# Nanobody variants against N-acetylmuramoyl-L-alanine amidase

Target, N-acetylmuramoyl-L-alanine amidase: MSNPSRYAVTLPGVPGTHAPPEVVIVHATGEMTANGPVYADPPGTFRVEIAGETARPLAEPSGPGQHTCLHAVPLP

Starting nanobody, numbered sequentially rather than by an antibody scheme: QVQLVESGGGLVQAGGSLRLSCAASGLTLGNYNVAWFRRAPGKEREFVAAILRIIGMTYYADSVKGRFTISRDHAKNTVSLQMNSLRPEDTAVYYCAAARERYRIRIRSLSFYDYWGQGTRVTVSA

This is the structural model for those sequences.
């Protein structure tokens, strides 16, 4: 019944560029927002809210109205 | 001394199949993120497929999805690439690459991978 301790979050490349996509391993932080539990990479610089198989980054948007939903896969 | 050796390349007609194998010595591939890249004549090396250490997650270039399958054999210490429905555009030298575990996995980046094989040639005739 507990939330997964880790997720693999897929970061797509930046549209219109050659920047490659990457996968980031994130760990449960114990934090909770109105939208769900928060996970972060080991340095704590990439933070996401996880709902189902969707991760939403907590970093401030780089521009108005920018929203990113990332694919998240639970890990044991 | 670490060494990756690809095998299984050859000449095949369009629509055919080949199975490439990457064998490792000096490391256990099951502890690594492993990928296949390819280089067509006159082009840059491009990503084909990867299998991650974490739970065996797999990733594919859009151009090969549904036709190619990457898999791992822990007992033989190998990673394979099953290539079905081959097209002339798949003609290339295919390279196996392995990367140490990291929390950021840049599966499509050449610089992410620490070890590389010498390649095996695949030619797909029309």
């Amino acid at each position: 019944m507990s939330n997964p301790s880790r997720y693999a979050v897929t970061l797509p490349g930046v549209p219109g560029t050659h920047a490659p996509p990457e996968v980031v391993i994130v760990h449960a932080t114990g934090e909770m927002t109105a939208n769900g539990p928060v996970y972060a990479d080991p340095p704590g610089t990439f933070r996401v809210e996880i709902a189902g198989e969707t991760a939403r980054p907590l970093a401030e948007p780089s521009g108005p109205g920018q929203h990113t939903c990332l694919h998240a896969v639970p890990l044991p | 001394q670490v060494q990756l050796v690809e095998s299984g390349g050859g000449l095949v007609q369009a629509g055919g199949s080949l199975r490439l194998s990457c064998a490792a010595s000096g490391l256990t591939l099951g502890n690594y993120n492993v990928a296949w890249f390819r280089r067509a004549p006159g082009k840059e090396r491009e990503f084909v497929a990867a299998i991650l250490r974490i739970i065996g997650m797999t990733y594919y270039a859009d151009s090969v999805k549904g036709r190619f399958t990457i898999s791992r054999d822990h007992a033989k210490n190998t990673v394979s690439l099953q290539m079905n429905s081959l097209r002339p555009e798949d003609t290339a030298v295919y390279y196996c690459a392995a990367a140490r575990e990291r929390y950021r996995i840049r599966i499509r980046s050449l610089s992410f991978y620490d070890y590389w094989g010498q390649g095996t040639r695949v030619t797909v005739s029309a």

All structures here were modeled, so every effect on binding is a prediction rather than a measurement.

## 1. Y103->F

The edit Y103->F, in the binder's CDR3 loop, sent computed binding sharply down from the starting sequence. Y103 had rested against target D41, P42 and P43 and shared a backbone hydrogen bond with target I25. Phenylalanine lacks only the hydroxyl, which may matter near the acidic D41, but the mutant had no reliable pose to confirm this.

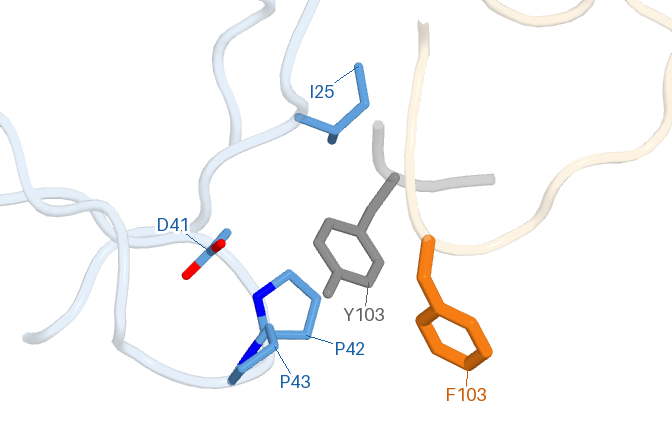
Y103->F overlaid on the parent pose, with the old side chain gray, the new one orange and target I25, D41, P42 and P43 blue. Only one of the repeated predictions is pictured each time, with dashes for its possible hydrogen bonds; the description keeps to bonds found in a majority of the models.

## 2. R104->S

With R104->S in CDR3, the mutant ranked worse than the parent sequence. Arginine had formed a salt bridge with target E22 and lain against target V24. Serine has neither the charge nor the reach, a plausible cause, although the mutant's placement was uncertain.

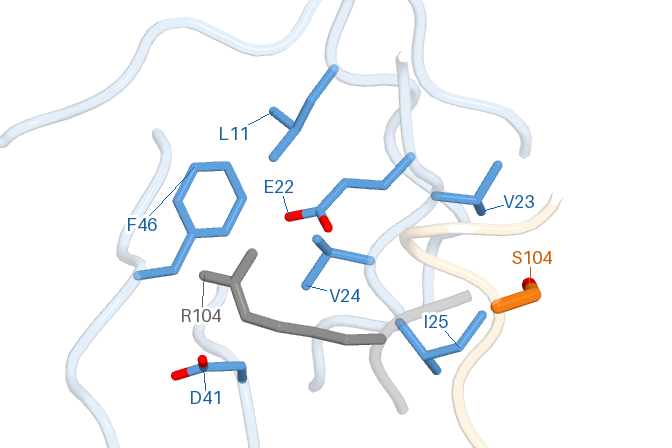
R104->S overlaid on the parent pose near target E22 and V24.

## 3. I55->E

I55->E, in CDR2, was predicted to destabilize the complex greatly. Isoleucine had nestled against target L75 and P76. No dependable pose emerged, perhaps because these nonpolar residues could not compensate a carboxylate for shedding its water.

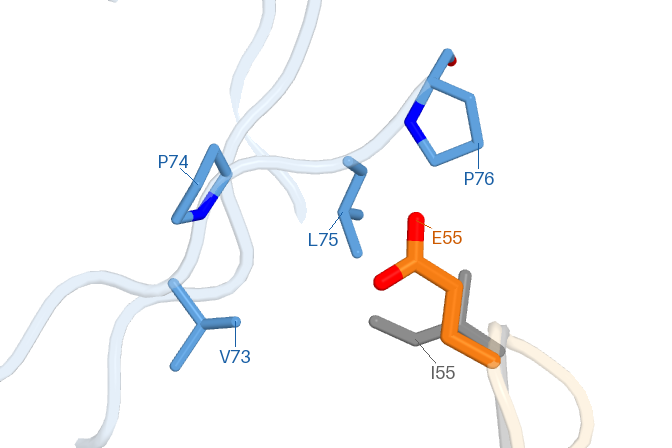
I55->E overlaid on the parent pose beside target L75 and P76.

## 4. Y59->M, I105->T and I107->L

Combining Y59->M in CDR2 with I105->T and I107->L in CDR3 gave a mutant that ranked far worse. Binder Y59 had contacted target V23, I105 had contacted target V23 and I25, and I107 had only grazed target P21. Losing a ring and adding a polar group around V23 may have hurt, but the pose was unresolved and no edit could be singled out.

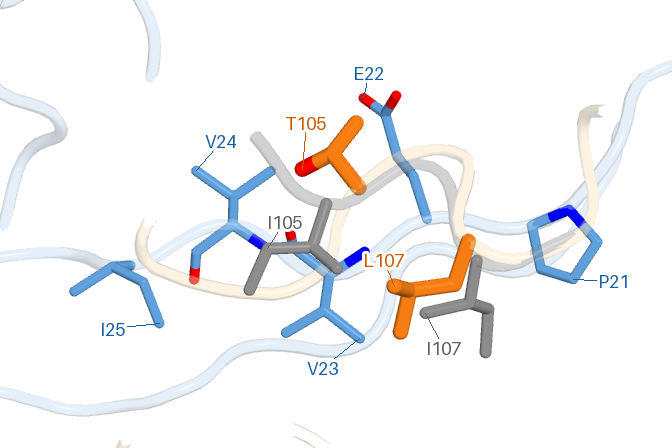
I105->T and I107->L overlaid on the parent pose along target P21 to I25.

## 5. I105->N

Computed binding went down with I105->N alone. In the parent sequence, this CDR3 residue hydrogen-bonded backbone to backbone with target V23 while its side chain covered target V23 and I25. Asparagine is similar in size but polar, probably a poor match for that hydrophobic strand. The mutant could not be placed reliably.

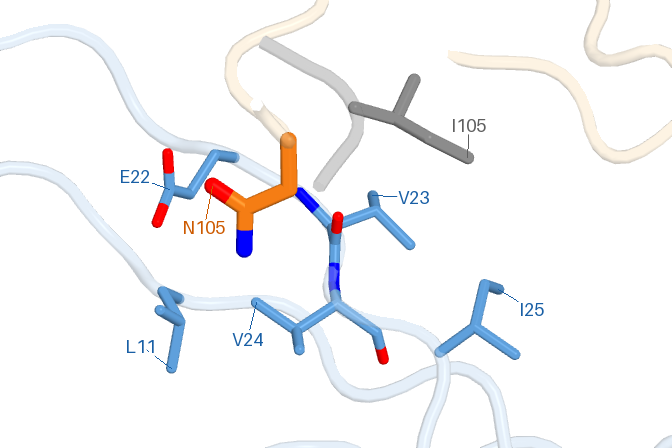
I105->N overlaid on the parent pose by target V23 and I25.

## 6. I105->L, I107->V and S109->E

The CDR3 edits I105->L, I107->V and S109->E together ranked far worse and left the binding mode uncertain. Of these binder residues, I105 had been seated on the target strand, I107 was marginal and S109 had no lasting contact. Altered branching or the added charge could have been responsible.

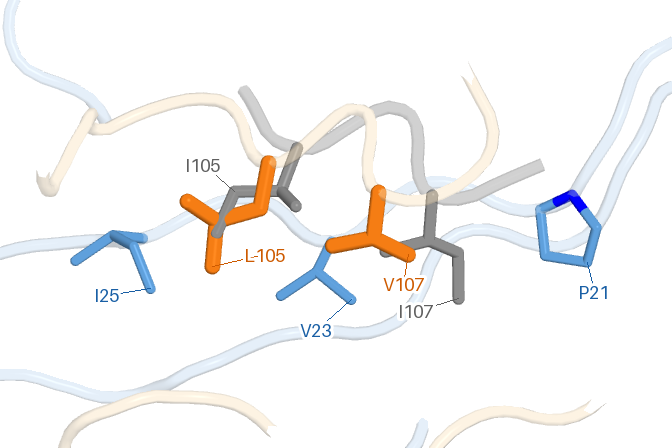
I105->L and I107->V with target P21, V23 and I25.

## 7. I54->T, Y59->D and Y103->G

I54->T and Y59->D in CDR2, joined by Y103->G in CDR3, drove computed binding far down. The original side chains had met target L75, V23 and the D41 to P43 loop, respectively. Stripping nonpolar surface from all these places likely explained the lack of a credible pose, though each edit's share remained unknown.

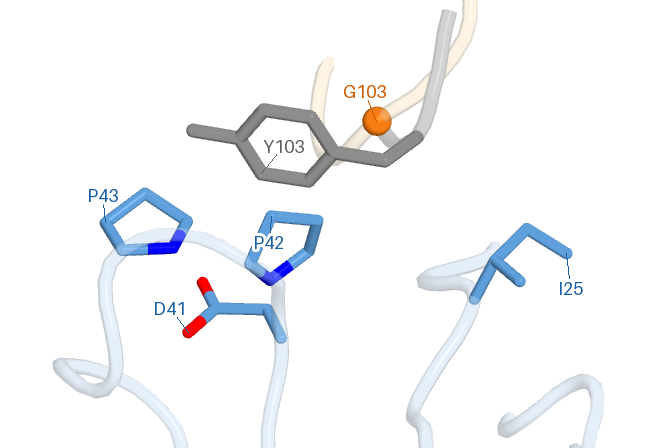
Y103->G overlaid on the parent pose near target I25, D41, P42 and P43.

## 8. I107->M

I107->M in CDR3 ranked better and was carried into the parent sequence. Isoleucine had brushed target P21, whereas methionine brushed target V23, and neighboring binder R108 gained contact with target P20. Since methionine itself touched so little, its flexible, unbranched chain may have helped by letting the loop settle differently.

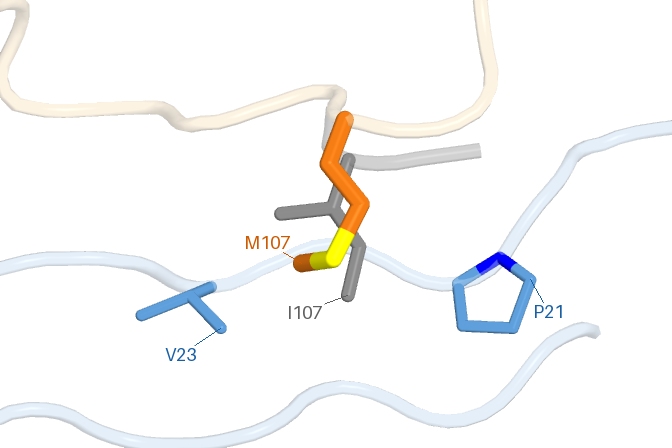
I107->M with target P21 and V23.

## 9. R108->N

With R108->N in CDR3, computed binding went up, and the mutant became the parent sequence. Asparagine kept arginine's contact with target P20. Binder M107 now reached P20 too, while binder I105 lost contact with target I25. A shorter, neutral residue may have fitted more easily beside this proline-rich loop.

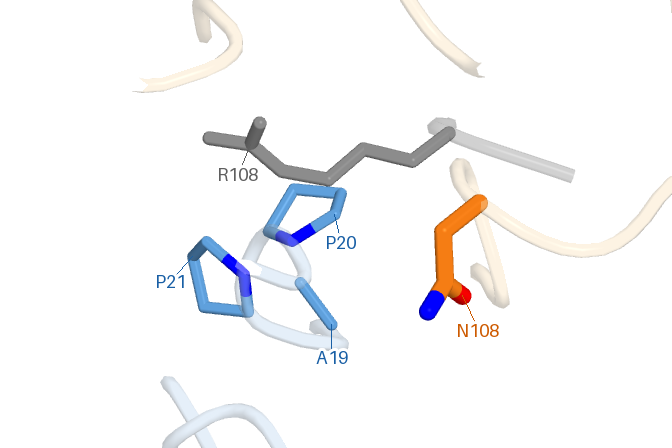
R108->N with target A19, P20 and P21.

## 10. L52->D

The CDR2 edit L52->D was predicted to destabilize the complex severely. Leucine had leaned on target V23, a hydrophobic pairing. Aspartate would bring a charge to that spot, which probably explained why no trustworthy pose was found.

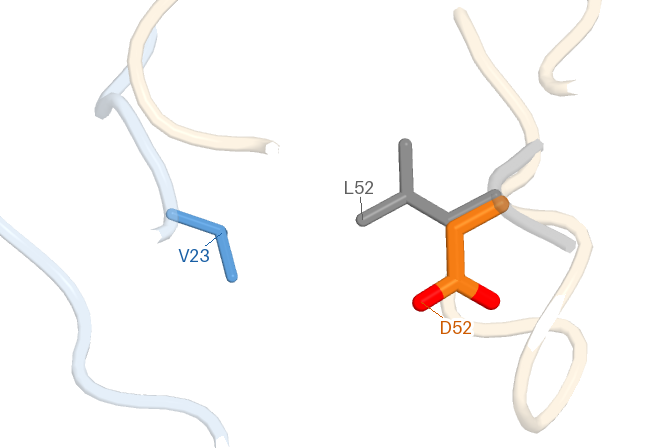
L52->D overlaid on the parent pose at target V23.

## 11. Y59->H, R104->Y and N108->S

A mutant bearing Y59->H in CDR2 plus R104->Y and N108->S in CDR3 ranked worse. Binder H59 retained target P21 but let go of V23. Y104 lay against target E22 and V24, with a hydrogen bond to E22 replacing the salt bridge. S108 still met target P20, but binder M107 no longer did. Any of these losses could have contributed.

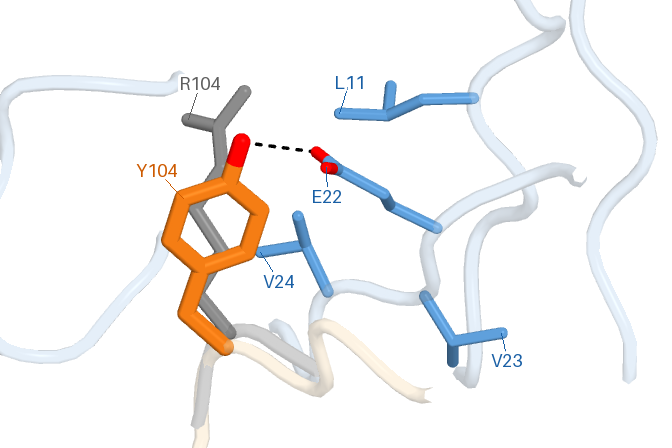
R104->Y in the combined mutant, with target L11, E22, V23 and V24.

## 12. R104->Y

On its own, R104->Y took computed binding far below that of the parent sequence and yielded no dependable pose. A bulky, neutral ring could not reproduce the salt bridge to target E22 and may have fitted awkwardly by target V24. The contacts did not explain why the preceding combination suffered less.

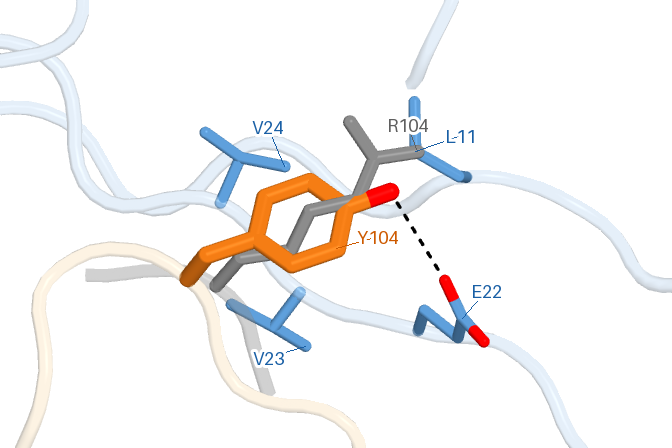
R104->Y with target L11, E22, V23 and V24.

## 13. M107->P

M107->P in CDR3 was predicted to destabilize the complex. Methionine's contact with target P20 gave way to a faint touch on P21, while binder F47 lost P20 and binder Y59 lost P21. Binder R104 gained packing against target E22 and a salt bridge to target D41, and binder I105 regained target I25. Rigid proline may have shifted CDR3, costing more at the target's prolines than it recovered elsewhere.

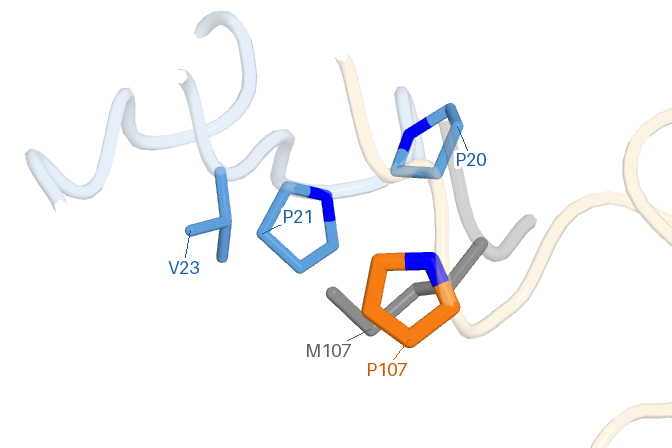
M107->P with target P20, P21 and V23.

## 14. R104->M

The R104->M mutant ranked worse than the parent sequence. Methionine preserved the contact with target V24 but gave up the salt bridge to E22, suggesting that nonpolar contact alone was insufficient here. Binder I105 recovered target I25, but binder R53 came close to target R6, a possibly repulsive pairing of positive charges.

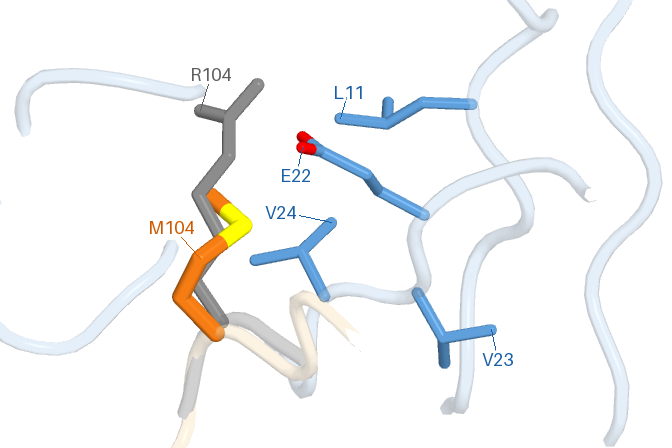
R104->M with target L11, E22, V23 and V24.

## 15. G56->D, R104->H and N108->G

G56->D in CDR2, with R104->H and N108->G in CDR3, was predicted to stabilize the complex greatly, and all three entered the parent sequence. Position 56 had no persistent target contact before or after. H104 stayed against target V24 and replaced the salt bridge to E22 with a hydrogen bond, while G108 only skimmed target P20, where asparagine had rested. Compact histidine or flexible glycine may have eased the fit, but the contacts neither explained so large a gain nor identified its source.

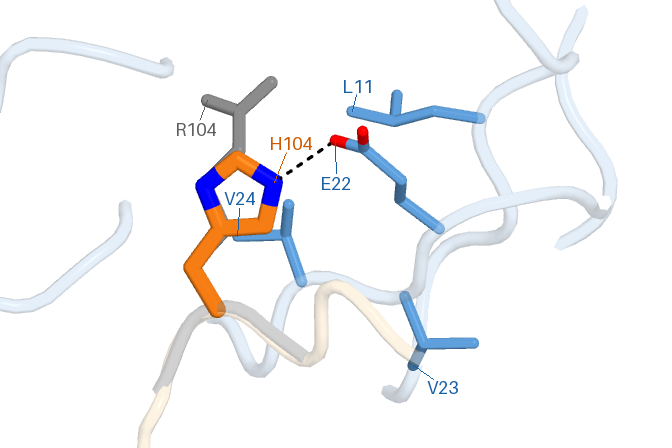
R104->H with target L11, E22, V23 and V24.

## 16. G108->E

After G108->E in CDR3, computed binding went down steeply. Glutamate made fuller contact with target P20 than glycine had, so more contact did not mean a better rank. Together with the earlier result for arginine, this suggested that long, charged side chains suited the position poorly.

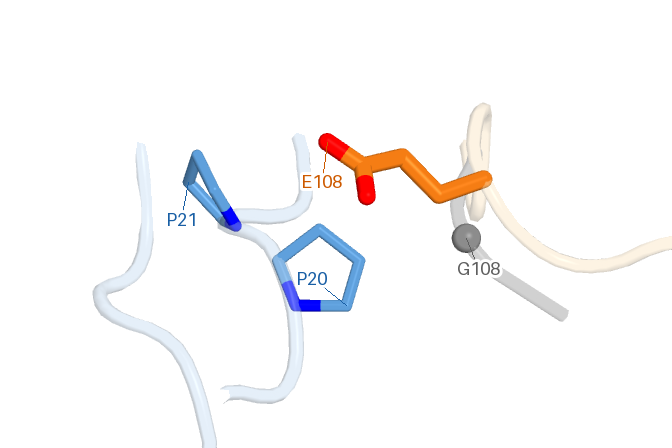
G108->E with target P20 and P21.

## 17. L52->W

L52->W in CDR2 ranked worse. Tryptophan kept leucine's contact with target V23 and extended to target A8 and I25, but binder Y59 lost target P21. The large ring may have bought its extra reach by disturbing the surrounding fit.

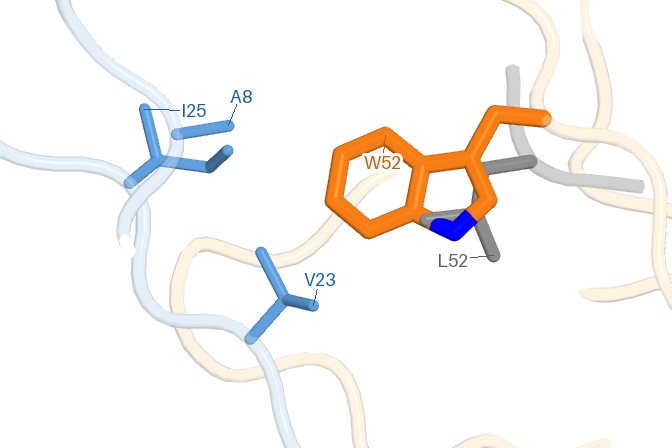
L52->W with target A8, V23 and I25.

## 18. I54->Q, R102->Y and I105->N

Together, I54->Q in CDR2 and R102->Y and I105->N in CDR3 were predicted to destabilize the complex strongly, with no clear pose. Binder I54 had contacted target L75, R102 had scarcely reached target I25, and I105 had held target V23 through both backbone and side chain. Polar amides at hydrophobic sites were a likely cause, consistent with I105->N alone, though the effects were not separated.

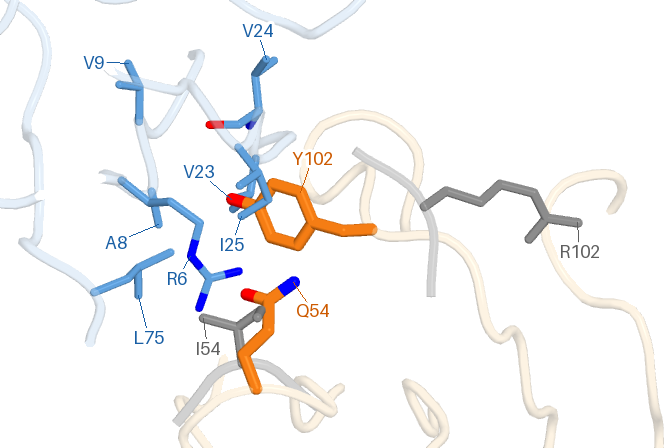
I54->Q and R102->Y overlaid on the parent pose near target R6, A8, I25 and L75.

## The final design and what the target wants

The best design was mutant 15, which ranked far better than the start and had a confidently modeled interface. Relative to the start, it carried G56->D, R104->H, I107->M and R108->G.

Final sequence: QVQLVESGGGLVQAGGSLRLSCAASGLTLGNYNVAWFRRAPGKEREFVAAILRIIDMTYYADSVKGRFTISRDHAKNTVSLQMNSLRPEDTAVYYCAAARERYHIRMGSLSFYDYWGQGTRVTVSA

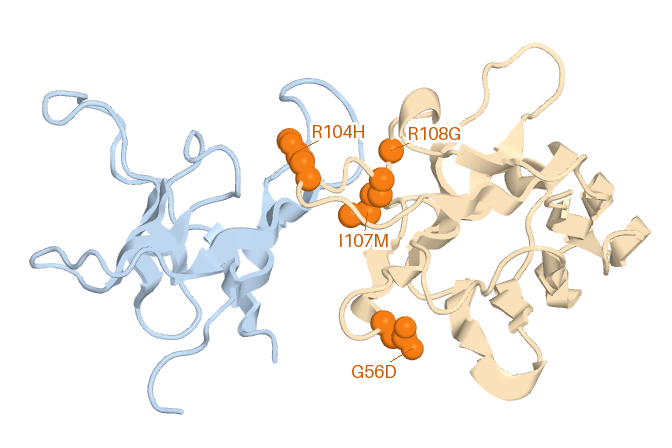
The final complex, with the target pale blue, the binder pale orange and side chains that differ from the start as orange spheres.

The predictions favored a CDR3 paired with the target strand, through backbone hydrogen bonds from binder Y103 to target I25 and from binder I105 to target V23. Around this pairing they favored hydrophobic contact: binder L52, Y59 and I105 on target V23, binder I54 and I55 on target L75, and binder M57 on target A8. Against target D41 to P43, position 103 did much better with tyrosine than with phenylalanine.

Binder position 104 did best with arginine or, alongside other edits, histidine. Both combined contact at target V24 with a polar link to target E22, although tyrosine's showing suggested that shape also mattered. Near target P20, the predictions favored methionine at binder position 107 and a small, uncharged residue at 108. Binder F47, in the framework, met target P20 and binder R106 met target E22, but like M57 they were never varied.

The predictions argued against acidic residues at binder positions 52, 55 and 108, asparagine at 105, proline at 107, tryptophan at 52, and serine, methionine or tyrosine at 104.